The target is the HTH luxR-type domain-containing protein from Patulibacter, and the binder is a nanobody; residues are numbered sequentially along each chain.

Target sequence: MEHLAFERATVSPDGIAELTRREREVLGLVATGCSNDEICQRLWISAKTLEHHMHRIYLKLGLAPSRSVHRRVVAARRWAAHEAIA

Starting nanobody: QVQLVESGGGLVQAGGSLRLSCTASGRTLSDYDPAWFRQAPGKEREFLATVTARGGRTYYMDSVKGRFTISRDKGKNTVYLQMDSLKPEDTAVYYCTAEDYYSSDGEYWGQGTQVTVSS

Backbone model:
């Protein structure tokens, strides 16, 4: 059971498996509705460091800058969907 | 406890190429996502490219996509940044970093190597 569940989770097409542990922690907090300031406080990182994590998260999830699509919201939705399956 | 040492920087004319190397010691990079950053004088550090530990996929910021190539040699515990079609705007200190895929121990950073592109 655990082996099969792990394999399905790690091959998800939503890109979550490409994220490092730290990137998943950041995205998880984004998905719970935390502000950037609160994320920085909880993870003991600077605003600059958080910006770098968000850039890498968006790149790994294939989320290009857009005037019509909010990447933060899309990323949060992918995380929530990933967690609902797990 | 990963120690990262960059090398390969130098002076090059616009249009030229350089290859930067980053060698890890203390631990292997097999479970880390290496990345390259740069910092030009008076500017903030800028993320450039990364390659993932899982899957080996490469990702680039638009400013360098098509000109720079990140790669790794697991046997030599080394990460490379091939920089082609260099511009004076690429002048900066280049940093190698590594972020553990499995743990939250933070990023490891090298001391940097200077790249200067003359026009």
């Amino acid at each position: 059971m655990e082996h099969l569940a792990f394999e399905r989770a790690t091959v998800s097409p939503d890109g979550i498996a490409e994220l490092t542990r730290r990137e998943r922690e950041v995205l998880g907090l984004v998905a719970t509705g935390c502000s950037n300031d609160e994320i920085c406080q909880r993870l003991w990182i600077s605003a600059k460091t958080l910006e770098h994590h968000m850039h890498r998260i968006y790149l790994k999830l294939g989320l290009a800058p857009s005037r019509s699509v909010h990447r933060r919201v899309v990323a949060a939705r992918r995380w929530a969907a990933h967690e609902a399956i797990a | 406890q990963v120690q990262l040492v960059e090398s390969g920087g130098g002076l090059v004319q616009a249009g030229g190429s350089l290859r930067l190397s980053c060698t890890a010691s203390g631990r292997t990079l097999s479970d880390y996502d290496p990345a390259w950053f740069r910092q030009a004088p008076g500017k903030e550090r800028e993320f450039l490219a990364t390659v993932t530990a899982r899957g080996g996929r490469t990702y680039y910021m638009d400013s360098v996509k098509g000109r720079f190539t990140i790669s790794r040699d697991k046997g030599k515990n080394t990460v490379y940044l091939q920089m082609d079609s260099l511009k004076p705007e690429d002048t900066a200190v280049y940093y190698c970093t590594a972020e553990d895929y499995y743990s939250s121990d933070g990023e490891y950073w090298g001391q940097g190597t200077q790249v200067t592109v003359s026009s």

Every structure and every outcome below is computed: none of these nanobodies has been made or tested, so all effects on binding are predictions.

## S104→P

Problem: The starting design is the first running best. Its S104 sits in CDR3, and the mutation swaps this small polar residue for a rigid, nonpolar proline. Does the modelled interface gain or lose?

Solution: The modelled interface deteriorates, and the starting design stays the running best. S104 hydrogen-bonds to the target's E25. P104 instead rests against the target's R21 and R22, and elsewhere the binder's Y59 loses its hydrogen bond to the target's E18. A likely reason is that proline's side chain has no polar group to replace the serine's.

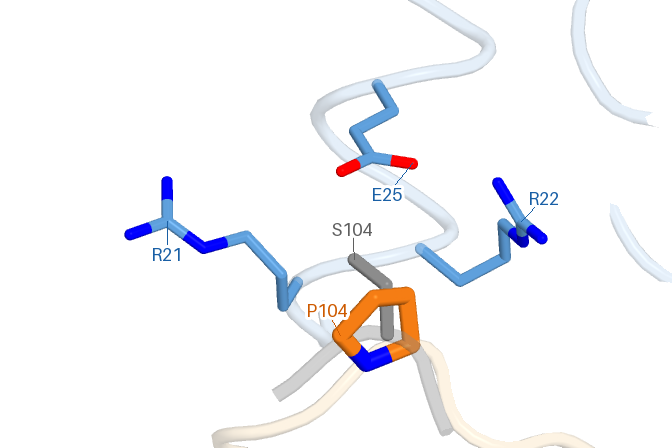
S104→P in close-up, with the old side chain gray, the new one orange and the target's R21, R22 and E25 blue. Dashes in these pictures mark polar contacts in a single prediction; the text follows the consensus of the predictions, so the two can differ.

## E99→L

Problem: E99, also in CDR3, carries a negative charge. Leucine is similar in size but uncharged and greasy. What does the mutation do to predicted affinity?

Solution: Predicted affinity falls sharply, so E99 stays. In the running best it touches the target's T20 and forms a salt bridge with the target's R56, despite lying near the like-charged E23. With L99 the model no longer settles on a dependable placement, so there are no new contacts to read. The loss probably reflects leucine's inability to pair with a positively charged arginine.

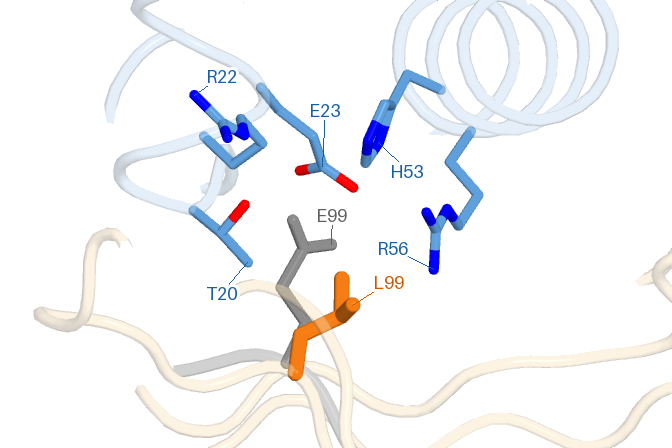
E99→L laid onto the earlier design's pose, with the target's T20, R22, E23, H53 and R56.

## Y59→Q

Problem: Y59 lies in CDR2. Glutamine keeps some polarity but gives up the aromatic ring. Is polarity enough here?

Solution: Not according to the model: the interface deteriorates and the mutation is dropped. Y59 hydrogen-bonds to the target's E18 and lies against its L59 and K60, whereas Q59 only grazes H55 and L59. The whole pose shifts. T52, R57 and Y101 of the binder pick up contacts with the target's K60, L59 and E18, but D33, E44 and F47 lose packing against T20, K48 and R56. Glutamine, lacking a ring, presumably covers this surface less well.

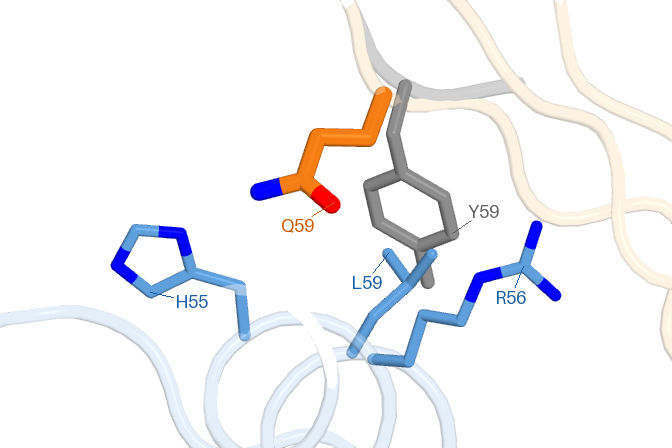
Y59→Q, with the old binder laid onto the new pose, beside the target's H55, R56 and L59.

## G55→S

Problem: G55 in CDR2 has no side chain. Serine adds a small hydroxyl group. Does so modest a mutation register at all?

Solution: It does: the modelled interface improves, and S55 is carried forward in the new running best. G55 has no steady contact with the target, while S55 hydrogen-bonds to the target's E18. The added polar group plausibly accounts for the gain, since glycine has no side chain with which to make such a bond.

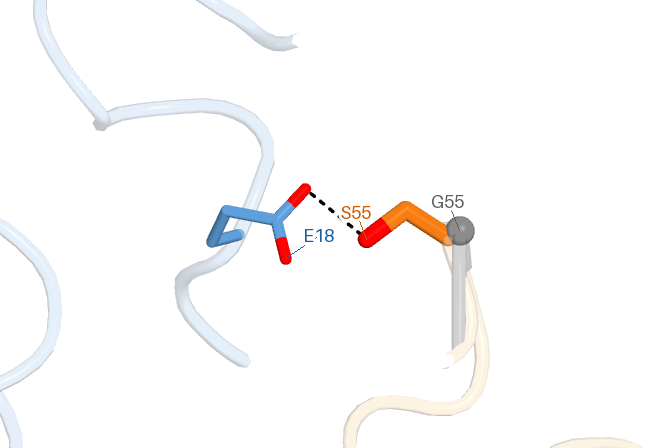
G55→S, with the old binder laid onto the new pose, beside the target's E18.

## S104→P, with S55 in place

Problem: The proline mutation returns, now in a running best that carries S55. Does the new background change its fate?

Solution: Predicted affinity falls again, this time by a large margin, and S104 is retained. The hydrogen bond from S104 to the target's E25 gives way to one from the backbone of P104 to the target's R22. Next to the loop's neighbouring positions the damage is wider: Y101 loses its contacts with the target's A17, L19 and R21. As before, the missing polar side chain is a reasonable suspect, though the disturbance at Y101 may matter as much.

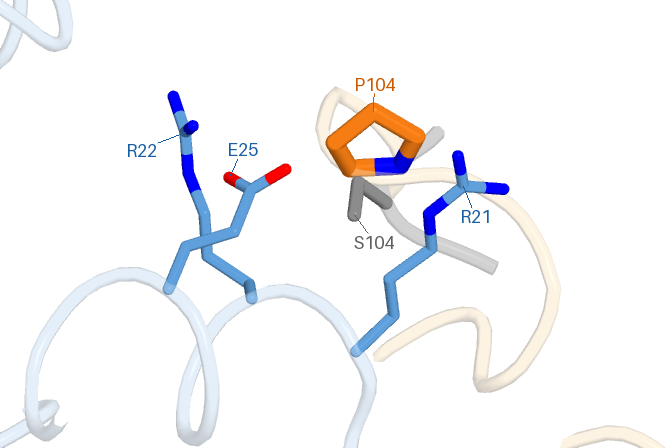
S104→P in the S55 background, with the target's R21, R22 and E25.

## Y59→D

Problem: Back at Y59 in CDR2, aspartate is small and negatively charged. Can a charge do the work of the tyrosine?

Solution: The modelled interface deteriorates badly, and Y59 remains. D59 hydrogen-bonds to the target's H55 and still touches L59, but the bond to E18 and the packing on K60 are gone. The pose moves: T52, R54 and Y101 gain contacts with the target's L59, A17 and E18, while D33 loses T20 and F47 loses both R56 and L59. The smaller, ringless side chain probably leaves too little surface covered.

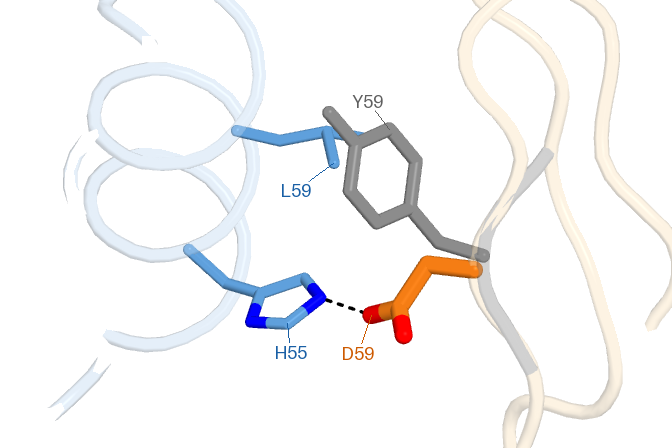
Y59→D, with the old binder laid onto the new pose, beside the target's H55 and L59.

## Y102→D

Problem: Y102 is in CDR3, and here a large aromatic residue becomes a small acidic one. How much does this position matter?

Solution: A great deal, it seems, for this mutant: predicted affinity drops steeply and the running best is unchanged. Yet both Y102 and D102 make only slight contact with the target's R21, and the binder's S104 even gains a hydrogen bond to that arginine. The contacts do not explain the fall.

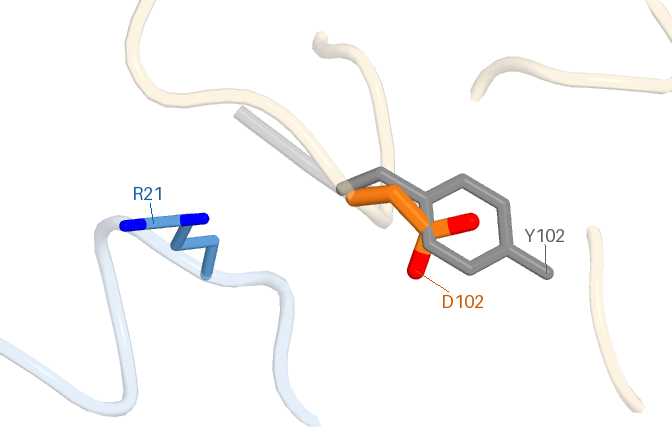
Y102→D in close-up, with the target's R21.

## Y59→S

Problem: Serine keeps a hydroxyl group at position 59 but discards the tyrosine's bulk and ring. Does the hydroxyl suffice?

Solution: Predicted affinity falls, and the tyrosine stays. S59 hydrogen-bonds to the target's H55 and touches L59, without the old contacts to E18 and K60. In the shifted pose, D33 forms a salt bridge with the target's R56, T50 hydrogen-bonds to R56 and F47 lies against H52, but D33 gives up T20 and F47 gives up R56 and L59. The result suggests that a hydroxyl without the aromatic bulk is not enough.

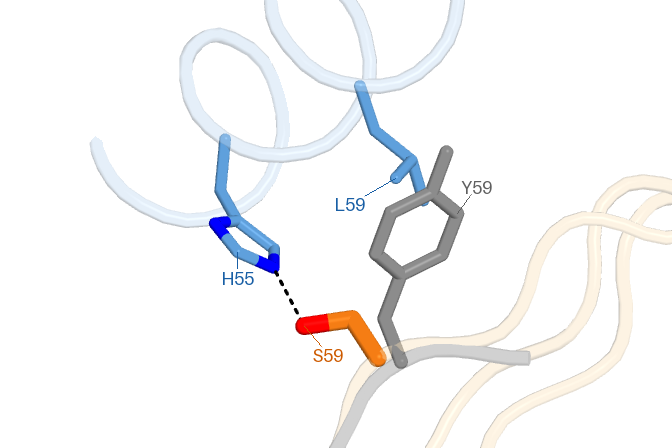
Y59→S, with the old binder laid onto the new pose, beside the target's H55 and L59.

## S104→Q

Problem: Glutamine is polar, like the serine at position 104, but longer. Is the extra reach useful in CDR3?

Solution: The modelled interface is far poorer, and the mutation is not kept. S104's hydrogen bond to the target's E25 disappears, and Q104 lies against the target's W44 instead. Because glutamine is still polar, its greater size is the likelier difficulty.

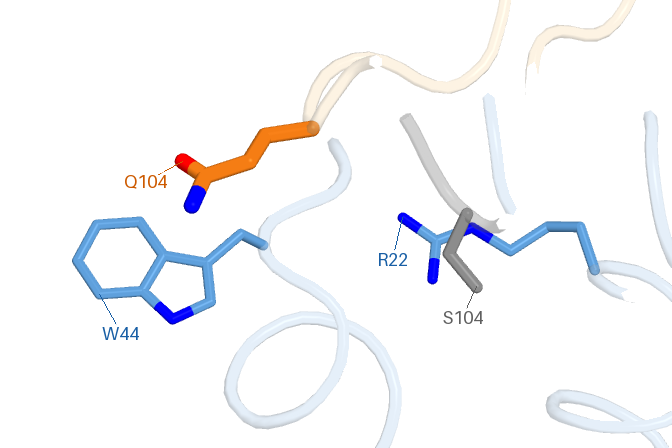
S104→Q, with the old binder laid onto the new pose, beside the target's R22 and W44.

## D100→H

Problem: D100 in CDR3 is acidic. Histidine is larger, with an aromatic ring and no negative charge. What follows from the exchange?

Solution: Predicted affinity rises, and H100 joins S55 in the new running best. The reason is not visible at position 100, where both residues make only slight contact with the target's T20 and R21. The one listed change is next door: the binder's E99 gains a hydrogen bond to the target's H53. That may contribute, but the link is uncertain.

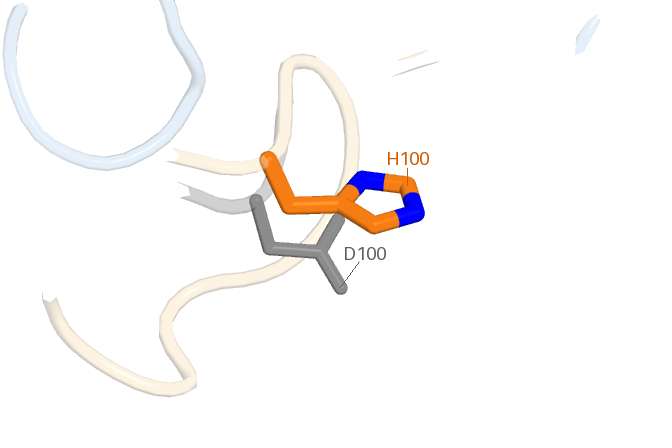
D100→H in close-up, with no target residue near enough to be drawn.

## S104→E

Problem: Glutamate puts a negative charge at position 104, on a target surface with charges of both signs. Which effect prevails?

Solution: The modelled interface deteriorates, so S104 is still the choice. E104 packs against the target's R21 and forms a salt bridge with it, but the hydrogen bond to E25 is lost, and two negative charges now lie close together. Repulsion from E25 may offset the attraction to R21.

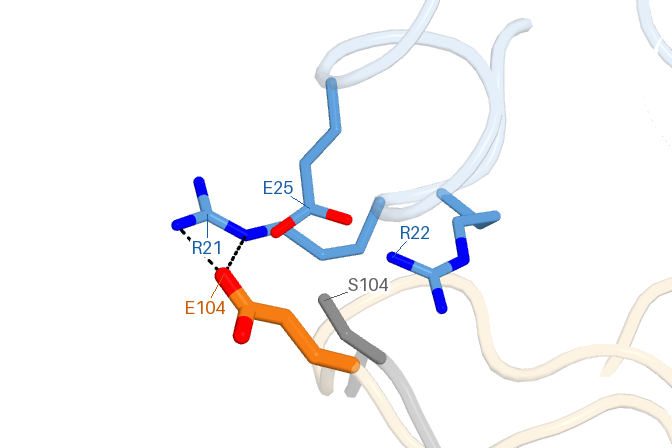
S104→E in close-up, with the target's R21, R22 and E25.

## Y59→E

Problem: Glutamate is longer than aspartate and carries the same charge. Does the additional length rescue an acid at position 59?

Solution: It does not: predicted affinity collapses, and Y59 is kept. The tyrosine's hydrogen bond to the target's E18 and its packing on L59 and K60 have no reliable successor, since the model cannot place this mutant with confidence. A negative charge facing E18 would probably be unwelcome, and the ring is missing too.

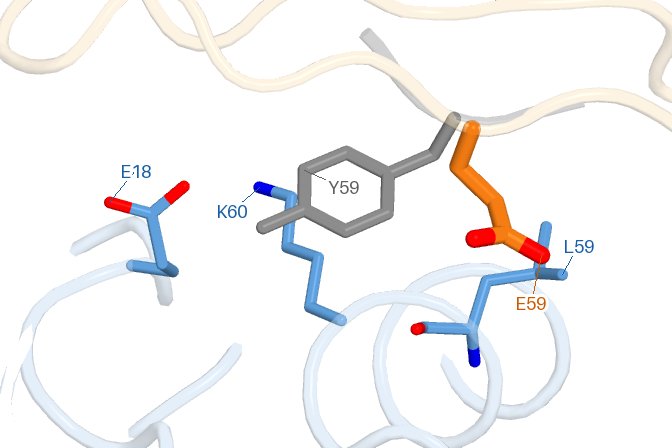
Y59→E laid onto the earlier design's pose, with the target's E18, L59 and K60.

## Y102→H

Problem: Histidine is smaller than the tyrosine at position 102 but still aromatic. Does the interface notice?

Solution: Hardly: predicted affinity is about level, and the running best keeps its tyrosine. In the running best, the backbone of Y102 hydrogen-bonds to the target's R21; H102 makes only slight contact there. Losing that bond appears to cost little.

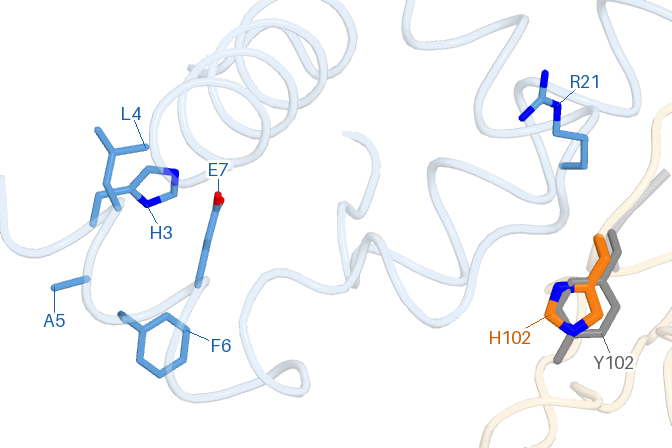
Y102→H in close-up, with the target's H3, L4, A5, F6, E7 and R21.

## H100→R

Problem: The histidine now at position 100 gives way to arginine, which is longer and positively charged. Does the charge matter?

Solution: The modelled interface is essentially unchanged, and H100 stays. Both side chains make only slight contact with the target's T20 and R21, which fits a position where the exact side chain has little direct influence.

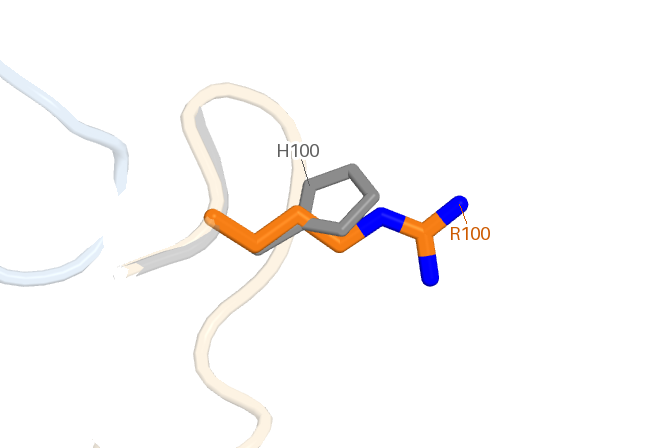
H100→R in close-up, with no target residue near enough to be drawn.

## Y101→G

Problem: Y101 sits in the middle of CDR3. Glycine removes its side chain entirely. How much rests on it?

Solution: Very much, by this prediction: affinity falls heavily, and Y101 remains. Its side chain hydrogen-bonds to the backbone of the target's A17 and lies against L19, while its backbone pairs with that of R21. The G101 mutant has no trustworthy pose. Glycine cannot supply the side-chain contacts, which probably explains much of the loss.

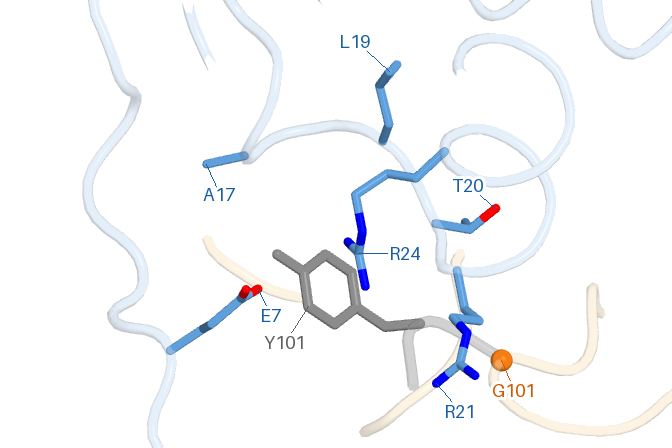
Y101→G laid onto the earlier design's pose, with the target's E7, A17, L19, T20, R21 and R24.

## Y102→R

Problem: Arginine brings length and positive charge to position 102. Does it help, harm or do neither?

Solution: Neither, to any clear degree: predicted affinity holds steady and the running best is retained. The backbone hydrogen bond to the target's R21 survives the mutation. Elsewhere, the binder's Y59 loses its hydrogen bond to the target's E18, with no evident penalty overall.

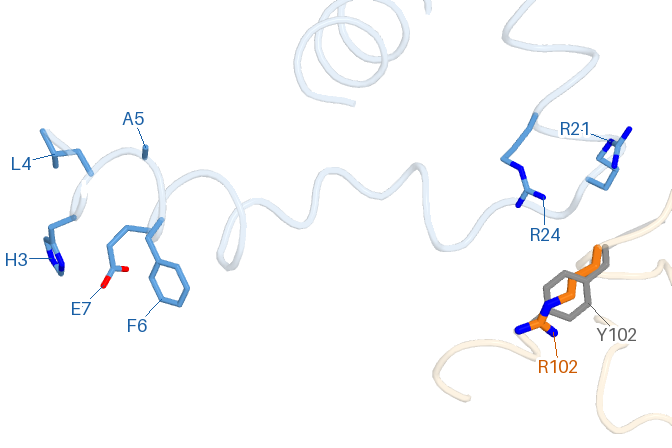
Y102→R in close-up, with the target's H3, L4, A5, F6, E7, R21 and R24.

## Y101→R

Problem: At position 101, arginine would trade an aromatic ring for a long, flexible, charged chain. Is that a fair exchange?

Solution: The modelled interface improves, and R101 enters the running best alongside S55 and H100. The tyrosine's packing on the target's L19 goes, but the new side chain hydrogen-bonds to the backbone of A17, E18 and L19, and the backbone pairing with R21 persists. The binder's R54 also comes to rest against A17. Arginine's length and several polar groups plausibly outweigh its closeness to the like-charged K60.

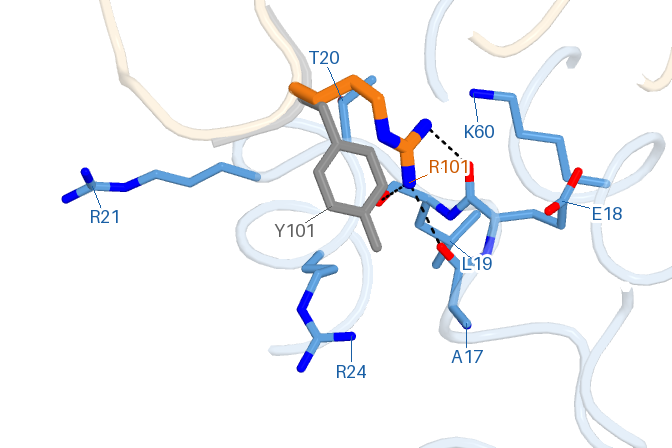
Y101→R in close-up, with the target's A17, E18, L19, T20, R21, R24 and K60.

## T52→Y

Problem: T52 is a small polar residue in CDR2. Tyrosine also has a hydroxyl group but is much bulkier. Is there room for it?

Solution: Apparently not: predicted affinity falls steeply, and T52 stays. The threonine hydrogen-bonds to the target's E18, whereas the Y52 mutant yields no dependable pose. Since both residues are polar, excess size is the probable culprit.

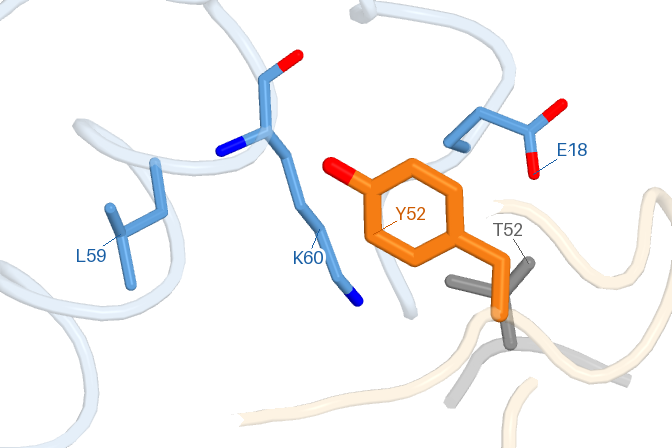
T52→Y in close-up, with the target's E18, L59 and K60.

## The overall best

The overall best carries G55→S, D100→H and Y101→R, and its predicted affinity is far above that of the starting design.

Final nanobody: QVQLVESGGGLVQAGGSLRLSCTASGRTLSDYDPAWFRQAPGKEREFLATVTARSGRTYYMDSVKGRFTISRDKGKNTVYLQMDSLKPEDTAVYYCTAEHRYSSDGEYWGQGTQVTVSS

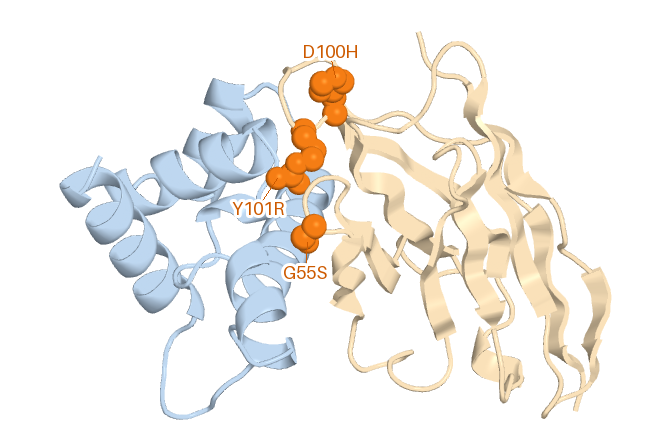
The whole final complex, with the target pale blue, the binder pale orange and the side chains that differ from the start shown as orange spheres.

## What this target wants from a binder

The predictions favor a CDR2 that surrounds the target's E18 with small polar side chains, T52 and S55, and with the aromatic Y59, which also covers L59 and K60. At position 59, glutamine, serine, aspartate and glutamate all do worse; at 52, bulky tyrosine does.

In CDR3, they favor an acid at 99 to pair with R56, and a long side chain at 101 that reaches the backbone around A17 to L19. Arginine is preferred there, tyrosine is workable and glycine is poor. Serine is best of those tried at 104, ahead of proline, glutamine and glutamate, though the final model shows no steady contact for it. Position 100 accepts histidine or arginine; 102 tolerates histidine or arginine but not aspartate, for reasons that remain unclear.

D33, E44 and E107 form modelled salt bridges with K60, K48 and R56, while F37, F47 and M61 supply greasy packing. These were never varied, so their importance is inferred from contacts alone.